The binder in this run lies across a mixed patch of its target, a DUF3630 family protein from Gammaproteobacteria. The patch is built from strands, the loops between them and one face of a helix. Acidic side chains are scattered over it, with aromatic and greasy ones exposed among them, so a binder has both charge to answer and hydrophobic surface to cover. Structures and outcomes alike were computed from modelled interfaces, and no experiment has confirmed any of them.

Target sequence: MSWMPISKDALENEIASQCKDISDEELAYFNKIRVPLESVKIERWGNTESGFVVAKVGATIIFYEDIEEGFEITELNEQGAISDYGASQFTLQQVINQLRASTS

Starting binder sequence: RNYMYKLLSPGERFDKRIKLIHRMRRKGVPITEIFARAALAEFDDPERRAYLRAVLDDAIANQ

Computed backbone of the complex, before any changes:
């Protein structure tokens, strides 16, 4: 087994790359809600894995997870972890637009 | 909780799960029986269940 989690530096580069593909309005929204990258536990079907919180609005977060190599929206549980079965395979643009629409 | 995933069609969710399994195999992340049962439980369509079972069986046998 040789799986290694993505580094903060690699994720920052990925975020910067995806920010080039969004509108000024989308980028302004993301910059308003983004946070310094913060490691988070992902509890998935009996496994504990890790990812990064990249943005927060109240209890709602956007996170990145490198097994699925993408973003998703969720809420942290009482232990500060992610325990949903969703899919973190969305682009930054997709999750930004969904979150913006749901909080407007 | 997972707002984007909940908005997907059954077919889109299926595609995401197949992609997840492929990525787990490529990265050497173990596929457990608990994971396999949970993934199969998400889908009712017999053709999707049969395809998913074959993918999971192959993954488990070769990890």
């Amino acid at each position: 087994m040789s799986w290694m989690p993505i580094s903060k530096d690699a994720l920052e580069n990925e975020i910067a790359s995806q920010c080039k593909d969004i509108s000024d309005e989308e980028l302004a929204y993301f910059n308003k809600i983004r946070v310094p990258l913060e490691s988070v536990k992902i509890e998935r079907w009996g496994n504990t894995e890790s990812g990064f919180v990249v943005a927060k609005v109240g209890a709602t977060i956007i996170f990145y997870e490198d097994i699925e190599e993408g973003f998703e929206i969720t809420e942290l549980n009482e232990q500060g972890a992610i325990s949903d079965y969703g899919a973190s395979q969305f682009t930054l643009q997709q999750v930004i637009n969904q979150l913006r629409a749901s909080t407007s | 909780r997972n707002y984007m995933y909940k908005l997907l069609s059954p077919g889109e969710r299926f595609d995401k799960r197949i992609k997840l399994i492929h990525r787990m195999r490529r990265k050497g992340v173990p596929i457990t029986e608990i994971f396999a049962r949970a993934a199969l439980a998400e889908f009712d369509d017999p053709e999707r269940r049969a395809y998913l079972r074959a993918v999971l069986d192959d993954a488990i046998a070769n990890q």

The starting binder, a 63-residue minibinder, met this patch with three elements. Its N-terminal loop, R1 to L8, ran past the target's E72, I73 and F90 and reached the helix at Q94, V95 and Q98. Its first helix, carrying K16, R17, R23, R26 and K27, lay along the acidic stretch from D66 to E69. Its second helix, with I34, F35 and A38, leaned on the target's W45.

The first step was the substitution M4->S in the N-terminal loop. M4 was the most buried residue of that loop: its side chain was packed among the target's E72, I73, F90, Q94, V95 and Q98, and its backbone hydrogen-bonded to E72. The binding call for M4->S against the target was a large predicted loss. S4 kept only F90 and a hydrogen bond to Q98, and the neighbouring Y5 lost its own backbone bond to E72. Serine is probably too small and too polar to fill a greasy pocket.

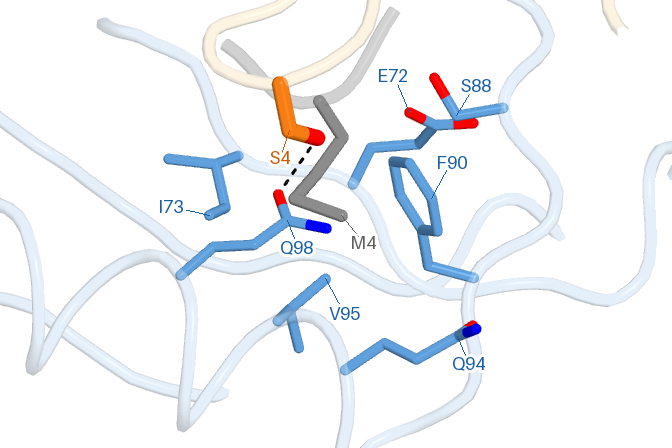
M4->S, with the old side chain in gray, the new one in orange and the target's E72, I73, S88, F90, Q94, V95 and Q98 in blue. The close-ups each come from a single predicted structure, whose polar contacts are dashed; the text goes by what most predictions agree on, which may be fewer bonds.

The next step put a different residue at the same place, M4->A, again on the starting design and against the same set of contacts. With alanine there, binding to the target dropped sharply, per the model. A4 touched only F90, and the binder's L7 and L8 lost their contacts with Q98 and F90. Alanine is nonpolar, so polarity cannot be the whole story at this position; the missing bulk is the likelier common cause.

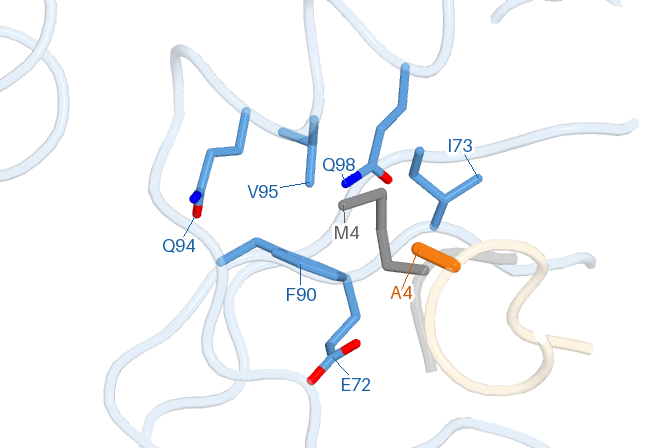
M4->A, shown with the target's E72, I73, F90, Q94, V95 and Q98.

Attention then moved to the first helix and the substitution R26->Y. R26 made one contact, a salt bridge with the target's E69. If this change were made, binding of this binder to the target would probably be untouched. Y26 found no lasting partner on the target. The salt bridge apparently contributed little, perhaps because R23 and K27 also paired with E69. The starting design remained the current lead.

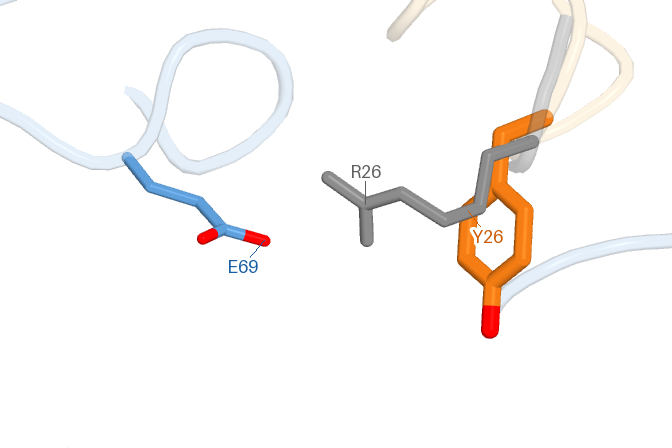
R26->Y, shown with the target's E69.

One of those neighbours was changed next, in R23->N. R23 sat in the same helix, where it formed a salt bridge with the target's E69, lay against E68 and E69, and hydrogen-bonded to the backbone of E68. The binding call for R23->N against the target was a predicted gain. N23 gave up all of those contacts for a single side-chain hydrogen bond to the backbone of I67, while L20, one turn back, came to rest on W45. The shorter, neutral side chain may fit more closely here, though the contacts alone do not explain why losing a charge pair paid off. N23 was carried forward in the new current lead.

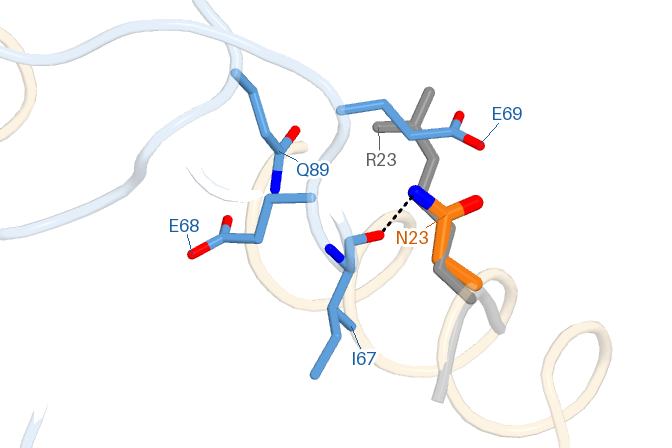
R23->N, shown with the target's I67, E68, E69 and Q89.

The following step made two substitutions in the first helix, R17->L plus R26->K. R17 lay on the target's W45 and hydrogen-bonded to the backbone of G86; R26 still held its salt bridge with E69. With both made, binding to the target dropped, per the model. L17 stayed on W45 but could no longer bond to G86, and K26 made no stable contact. The lost polar contacts may account for the decline, but the two changes came together and neither can be blamed alone.

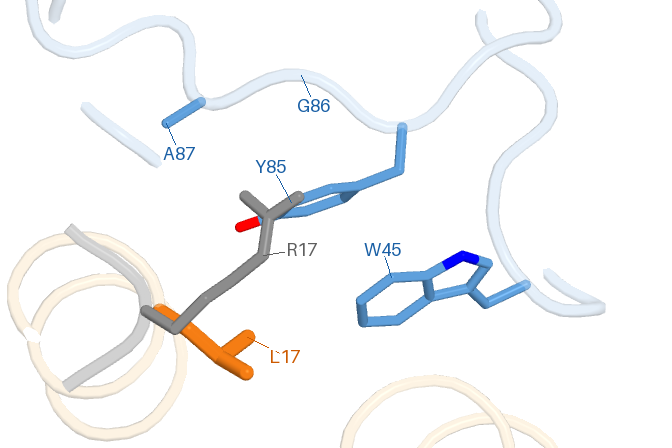
R17->L, shown with the target's W45, Y85, G86 and A87.

In the second helix, the substitution was A38->P. A38 was a small residue resting against the target's W45. If this change were made, binding of this binder to the target would probably be badly compromised. The model could not place P38 with any certainty, so there are no new contacts to read. Proline fits poorly inside a helix, which probably disturbed the segment that faces W45.

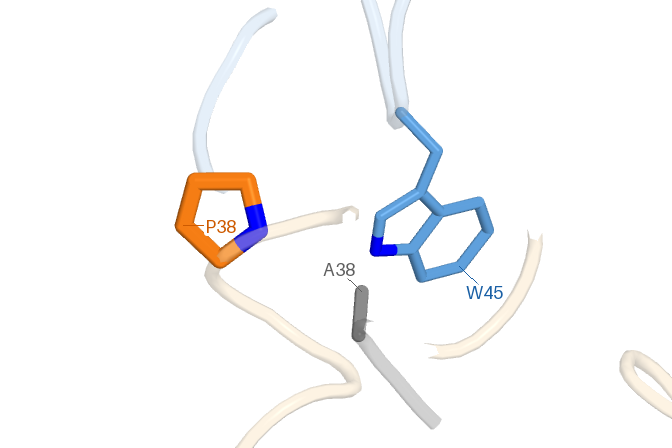
A38->P, with the variant laid onto the earlier design's pose, shown with the target's W45.

Next came K27->A, near the end of the first helix. K27 was among the best-connected residues of the current lead. It formed a salt bridge with the target's E69, hydrogen-bonded to the backbone of D66, lay against W3, I67 and E69, and shared a backbone-to-backbone hydrogen bond with W3. The binding call for K27->A against the target was a large predicted loss. A27 still touched W3 and I67, but the whole binder shifted, and M4 lost its backbone bond to E72. Removing the positive charge from an acidic corner is the likely cause.

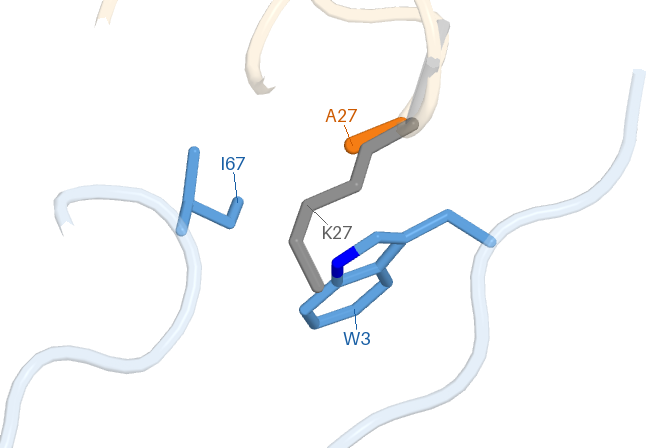
K27->A, with the old binder laid onto the new pose, shown with the target's W3 and I67.

The run returned to R17 with the substitution R17->E, this time alone. The old residue was the one described before, against W45 and bonded to the backbone of G86. With glutamate there, binding to the target dropped, per the model. E17 made no lasting contact with the target at all. A negative side chain probably suits this acidic surface badly, and it replaced neither the packing nor the hydrogen bond of the arginine.

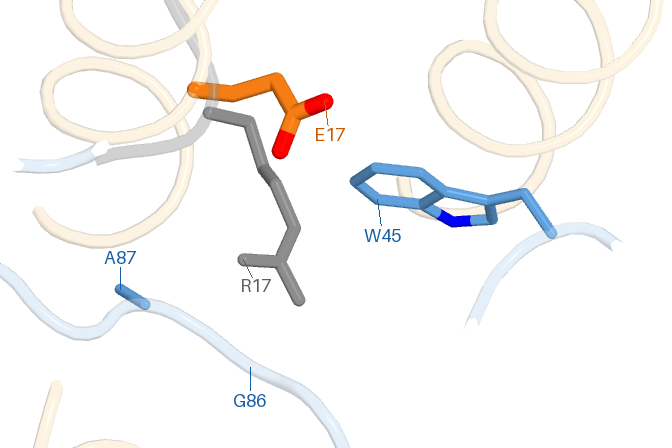
R17->E, shown with the target's W45, G86 and A87.

K27 was then changed again, to K27->E, which reversed its charge beside the target's D66 and E69. If this were made, binding of this binder to the target would probably be severely compromised. The position of E27 was too uncertain for its contacts to be described. Repulsion between like charges is the natural inference.

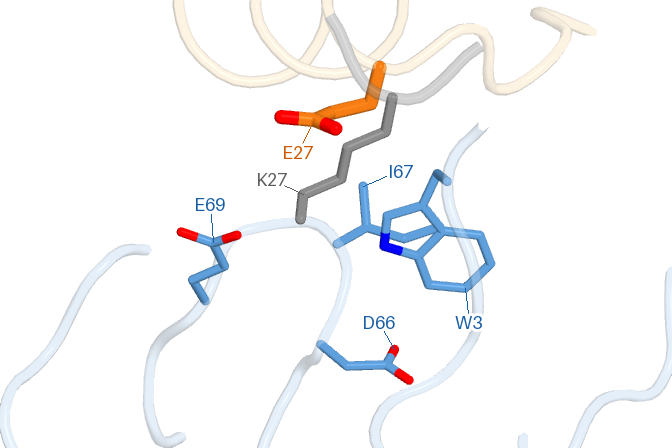
K27->E, shown with the target's W3, D66, I67 and E69.

A third version of the same position followed, K27->N, which kept a polar side chain but made it shorter and uncharged. The binding call for K27->N against the target was again a large predicted loss. N27, too, had no dependable placement. With alanine, glutamate and asparagine all faring badly, the shared deficit is lysine's positive charge, along with its length.

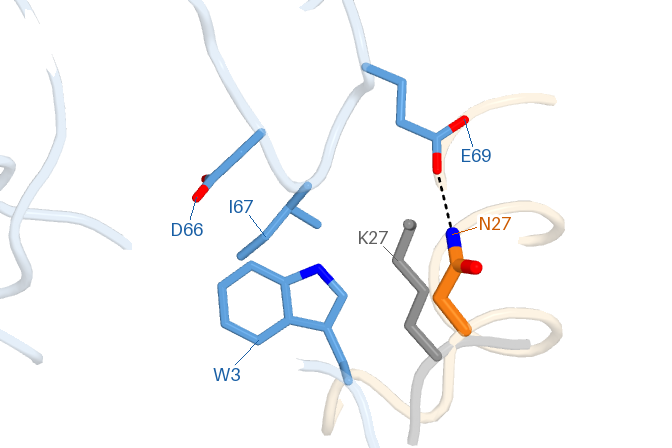
K27->N, shown with the target's W3, D66, I67 and E69.

Back in the N-terminal loop, the substitution was L8->D. L8 had one contact, a greasy one with the target's F90. With aspartate there, binding to the target dropped, per the model. D8 left F90 and only grazed A87 and S88, the binder shifted, and M4 lost its backbone bond to E72. A charged side chain is a poor partner for an aromatic ring, which probably explains the decline.

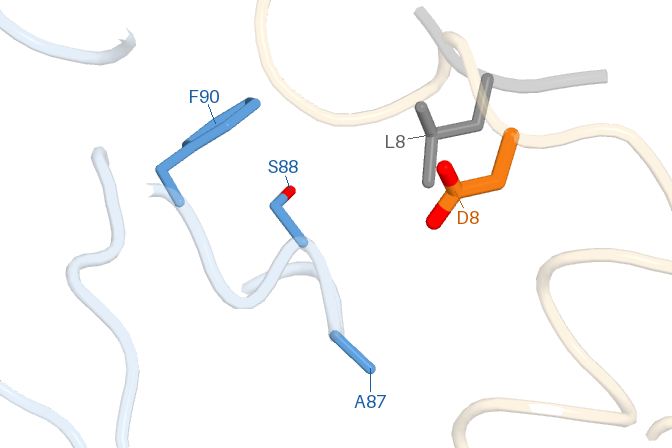
L8->D, shown with the target's A87, S88 and F90.

Two separate places changed together in the next step, N2->V plus N23->Y. N2, in the loop, only brushed the target's T60 and I73, while N23 held the hydrogen bond to the backbone of I67 that had come with the current lead. If both were made, binding of this binder to the target would probably be badly compromised. Neither V2 nor Y23 could be placed reliably. Tyrosine is much larger than asparagine and may crowd the spot by I67, but the pair was never separated, so this stays tentative.

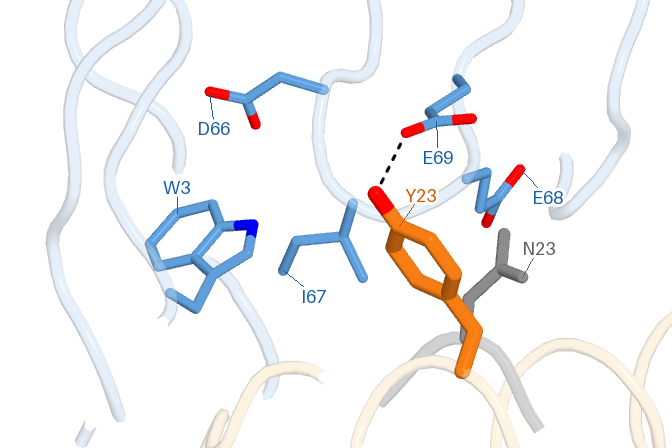
N23->Y, shown with the target's W3, D66, I67, E68 and E69.

The substitution Y5->H followed in the N-terminal loop. Y5 lay over the target's G86 and A87, and its backbone hydrogen-bonded to E72. The binding call for Y5->H against the target was a large predicted loss. H5 kept G86 only, and the backbone bonds from both residue 5 and M4 to E72 disappeared. Histidine's smaller, more polar ring probably covers this surface less well than tyrosine's.

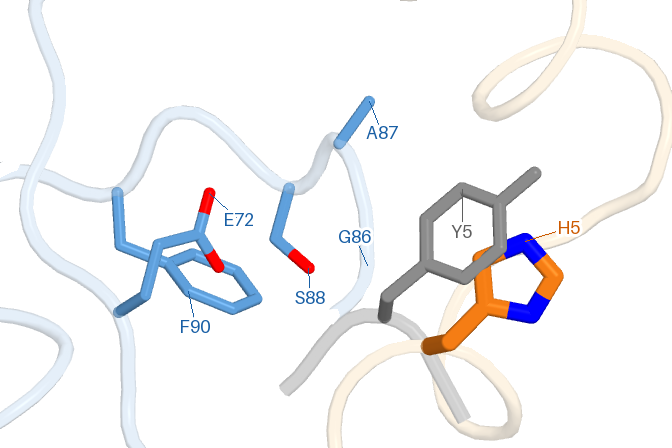
Y5->H, shown with the target's E72, G86, A87, S88 and F90.

The next step combined K6->R in the loop with F35->N in the second helix. K6 had no lasting contact with the target, and F35 was stacked against W45. With both made, binding to the target rose, per the model. R6 still touched nothing steadily. N35 stayed against W45 and added hydrogen bonds to the backbone of W45 and to N47, while L20 reached R44 and I21 reached W45. The new polar contacts may have helped, but the gain belongs to the pair, and both R6 and N35 entered the current lead.

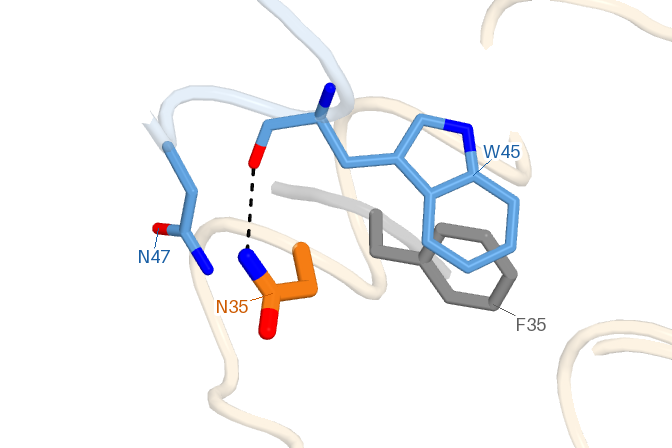
F35->N, shown with the target's W45 and N47.

At the start of the loop, the substitution was Y3->M. In the current lead, Y3 lay against the target's T60 and I73 and shared a backbone-to-backbone hydrogen bond with I73. If this were made, binding of this binder to the target would probably be improved. M3 moved to a different set of neighbours, E72, T74, D84 and G86, while N2 lost its contacts with D84 and G86. Methionine's slim, flexible side chain may settle more easily among these residues than a rigid ring, though a hydrogen bond was given up. M3 was carried forward.

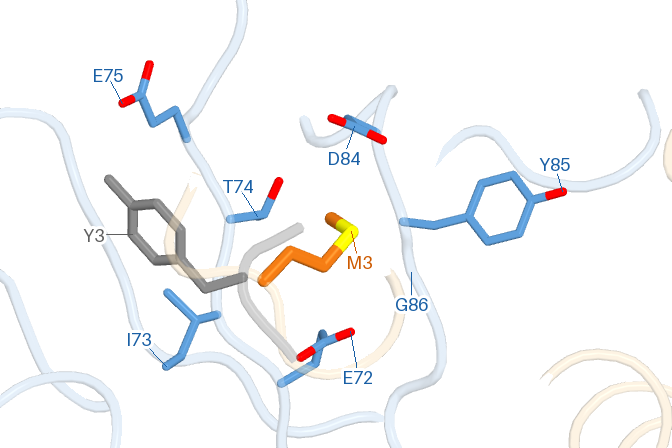
Y3->M, shown with the target's E72, I73, T74, E75, D84, Y85 and G86.

Position 35 then changed again, in N35->S. N35 lay against the target's W45 and hydrogen-bonded to its backbone and to N47. The binding call for N35->S against the target was no change, as predicted. S35 kept W45 but lost both hydrogen bonds, and the binder's E42 lost its bonds to W45 and Y85. Those bonds therefore seem to have added little, which also weakens them as an explanation for the earlier gain with N35. The current lead kept its asparagine.

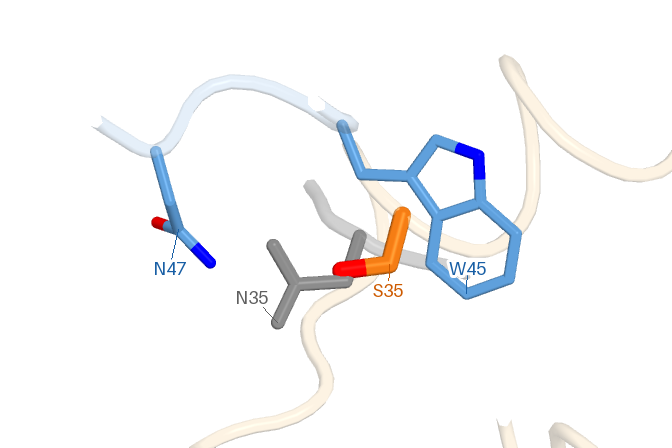
N35->S, shown with the target's W45 and N47.

The last step paired K16->E in the first helix with A38->I in the second. K16 lay along the target's A87, Q89 and F90, with a backbone hydrogen bond to Q89; A38 rested on W45. With both made, binding to the target dropped sharply, per the model. E16 moved to A87 and S88 and hydrogen-bonded to S88, but it sat close to the like-charged E68. I38 still touched W45, the binder shifted, and M3 left E72, T74 and D84. Charge repulsion at position 16 is a plausible cause, though the larger residue at 38 cannot be cleared.

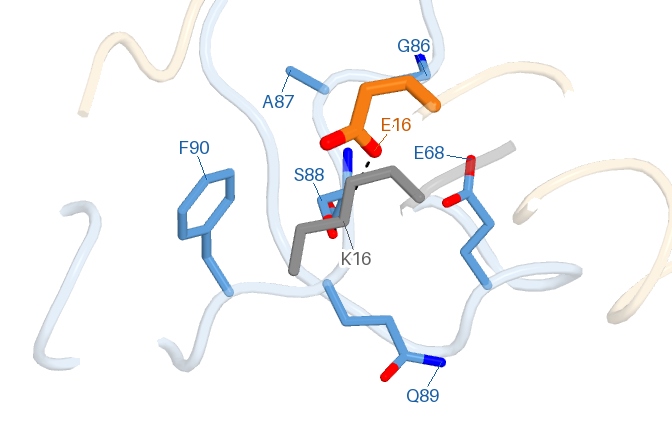
K16->E, shown with the target's E68, G86, A87, S88, Q89 and F90.

The overall best was therefore the lead that carried R23->N, K6->R, F35->N and Y3->M, with a large predicted improvement over the starting design. In its final model, R6 formed a salt bridge with the target's D84 and R1 formed one with E75.

Final binder sequence: RNMMYRLLSPGERFDKRIKLIHNMRRKGVPITEINARAALAEFDDPERRAYLRAVLDDAIANQ

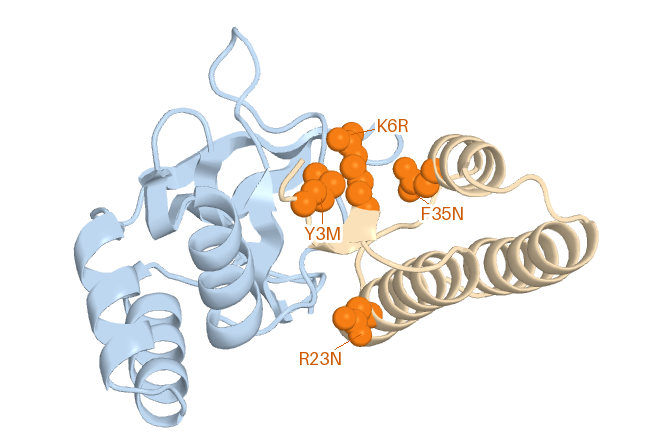
The whole final complex, with the target in pale blue, the binder in pale orange and the side chains that differ from the start as orange spheres.

Taken together, the predictions favor a binder that plugs the target's greasy spots and answers its acids with positive charge. The N-terminal loop carries much of the interface. Position 4 wants a long, hydrophobic side chain to fill the space between I73, F90 and V95, since both small replacements cost heavily. Position 5 wants tyrosine over G86 and A87 rather than histidine, and position 8 wants a greasy residue against F90, not an acid. Position 3 did better with flexible methionine than with tyrosine.

On the first helix, the clearest demand is lysine at position 27, facing D66 and E69; no replacement tried there came close. Arginine at 17 is favored over glutamate, and probably over leucine, although leucine was tried only alongside another change. Positive charge is not needed everywhere, however: position 23 did better with a short, neutral asparagine, and position 26 could lose its salt bridge at no predicted cost. An acid at 16 looks unwise, with the doubt that comes from a paired change.

Against W45, the second helix accepts a small polar residue at 35, either asparagine or serine. At 38 it favors alanine: proline should be avoided, and isoleucine remains suspect but unproven. Above all, the predictions advise against placing negative charge beside this target's acidic residues, and against trimming the side chains that fill its hydrophobic pockets.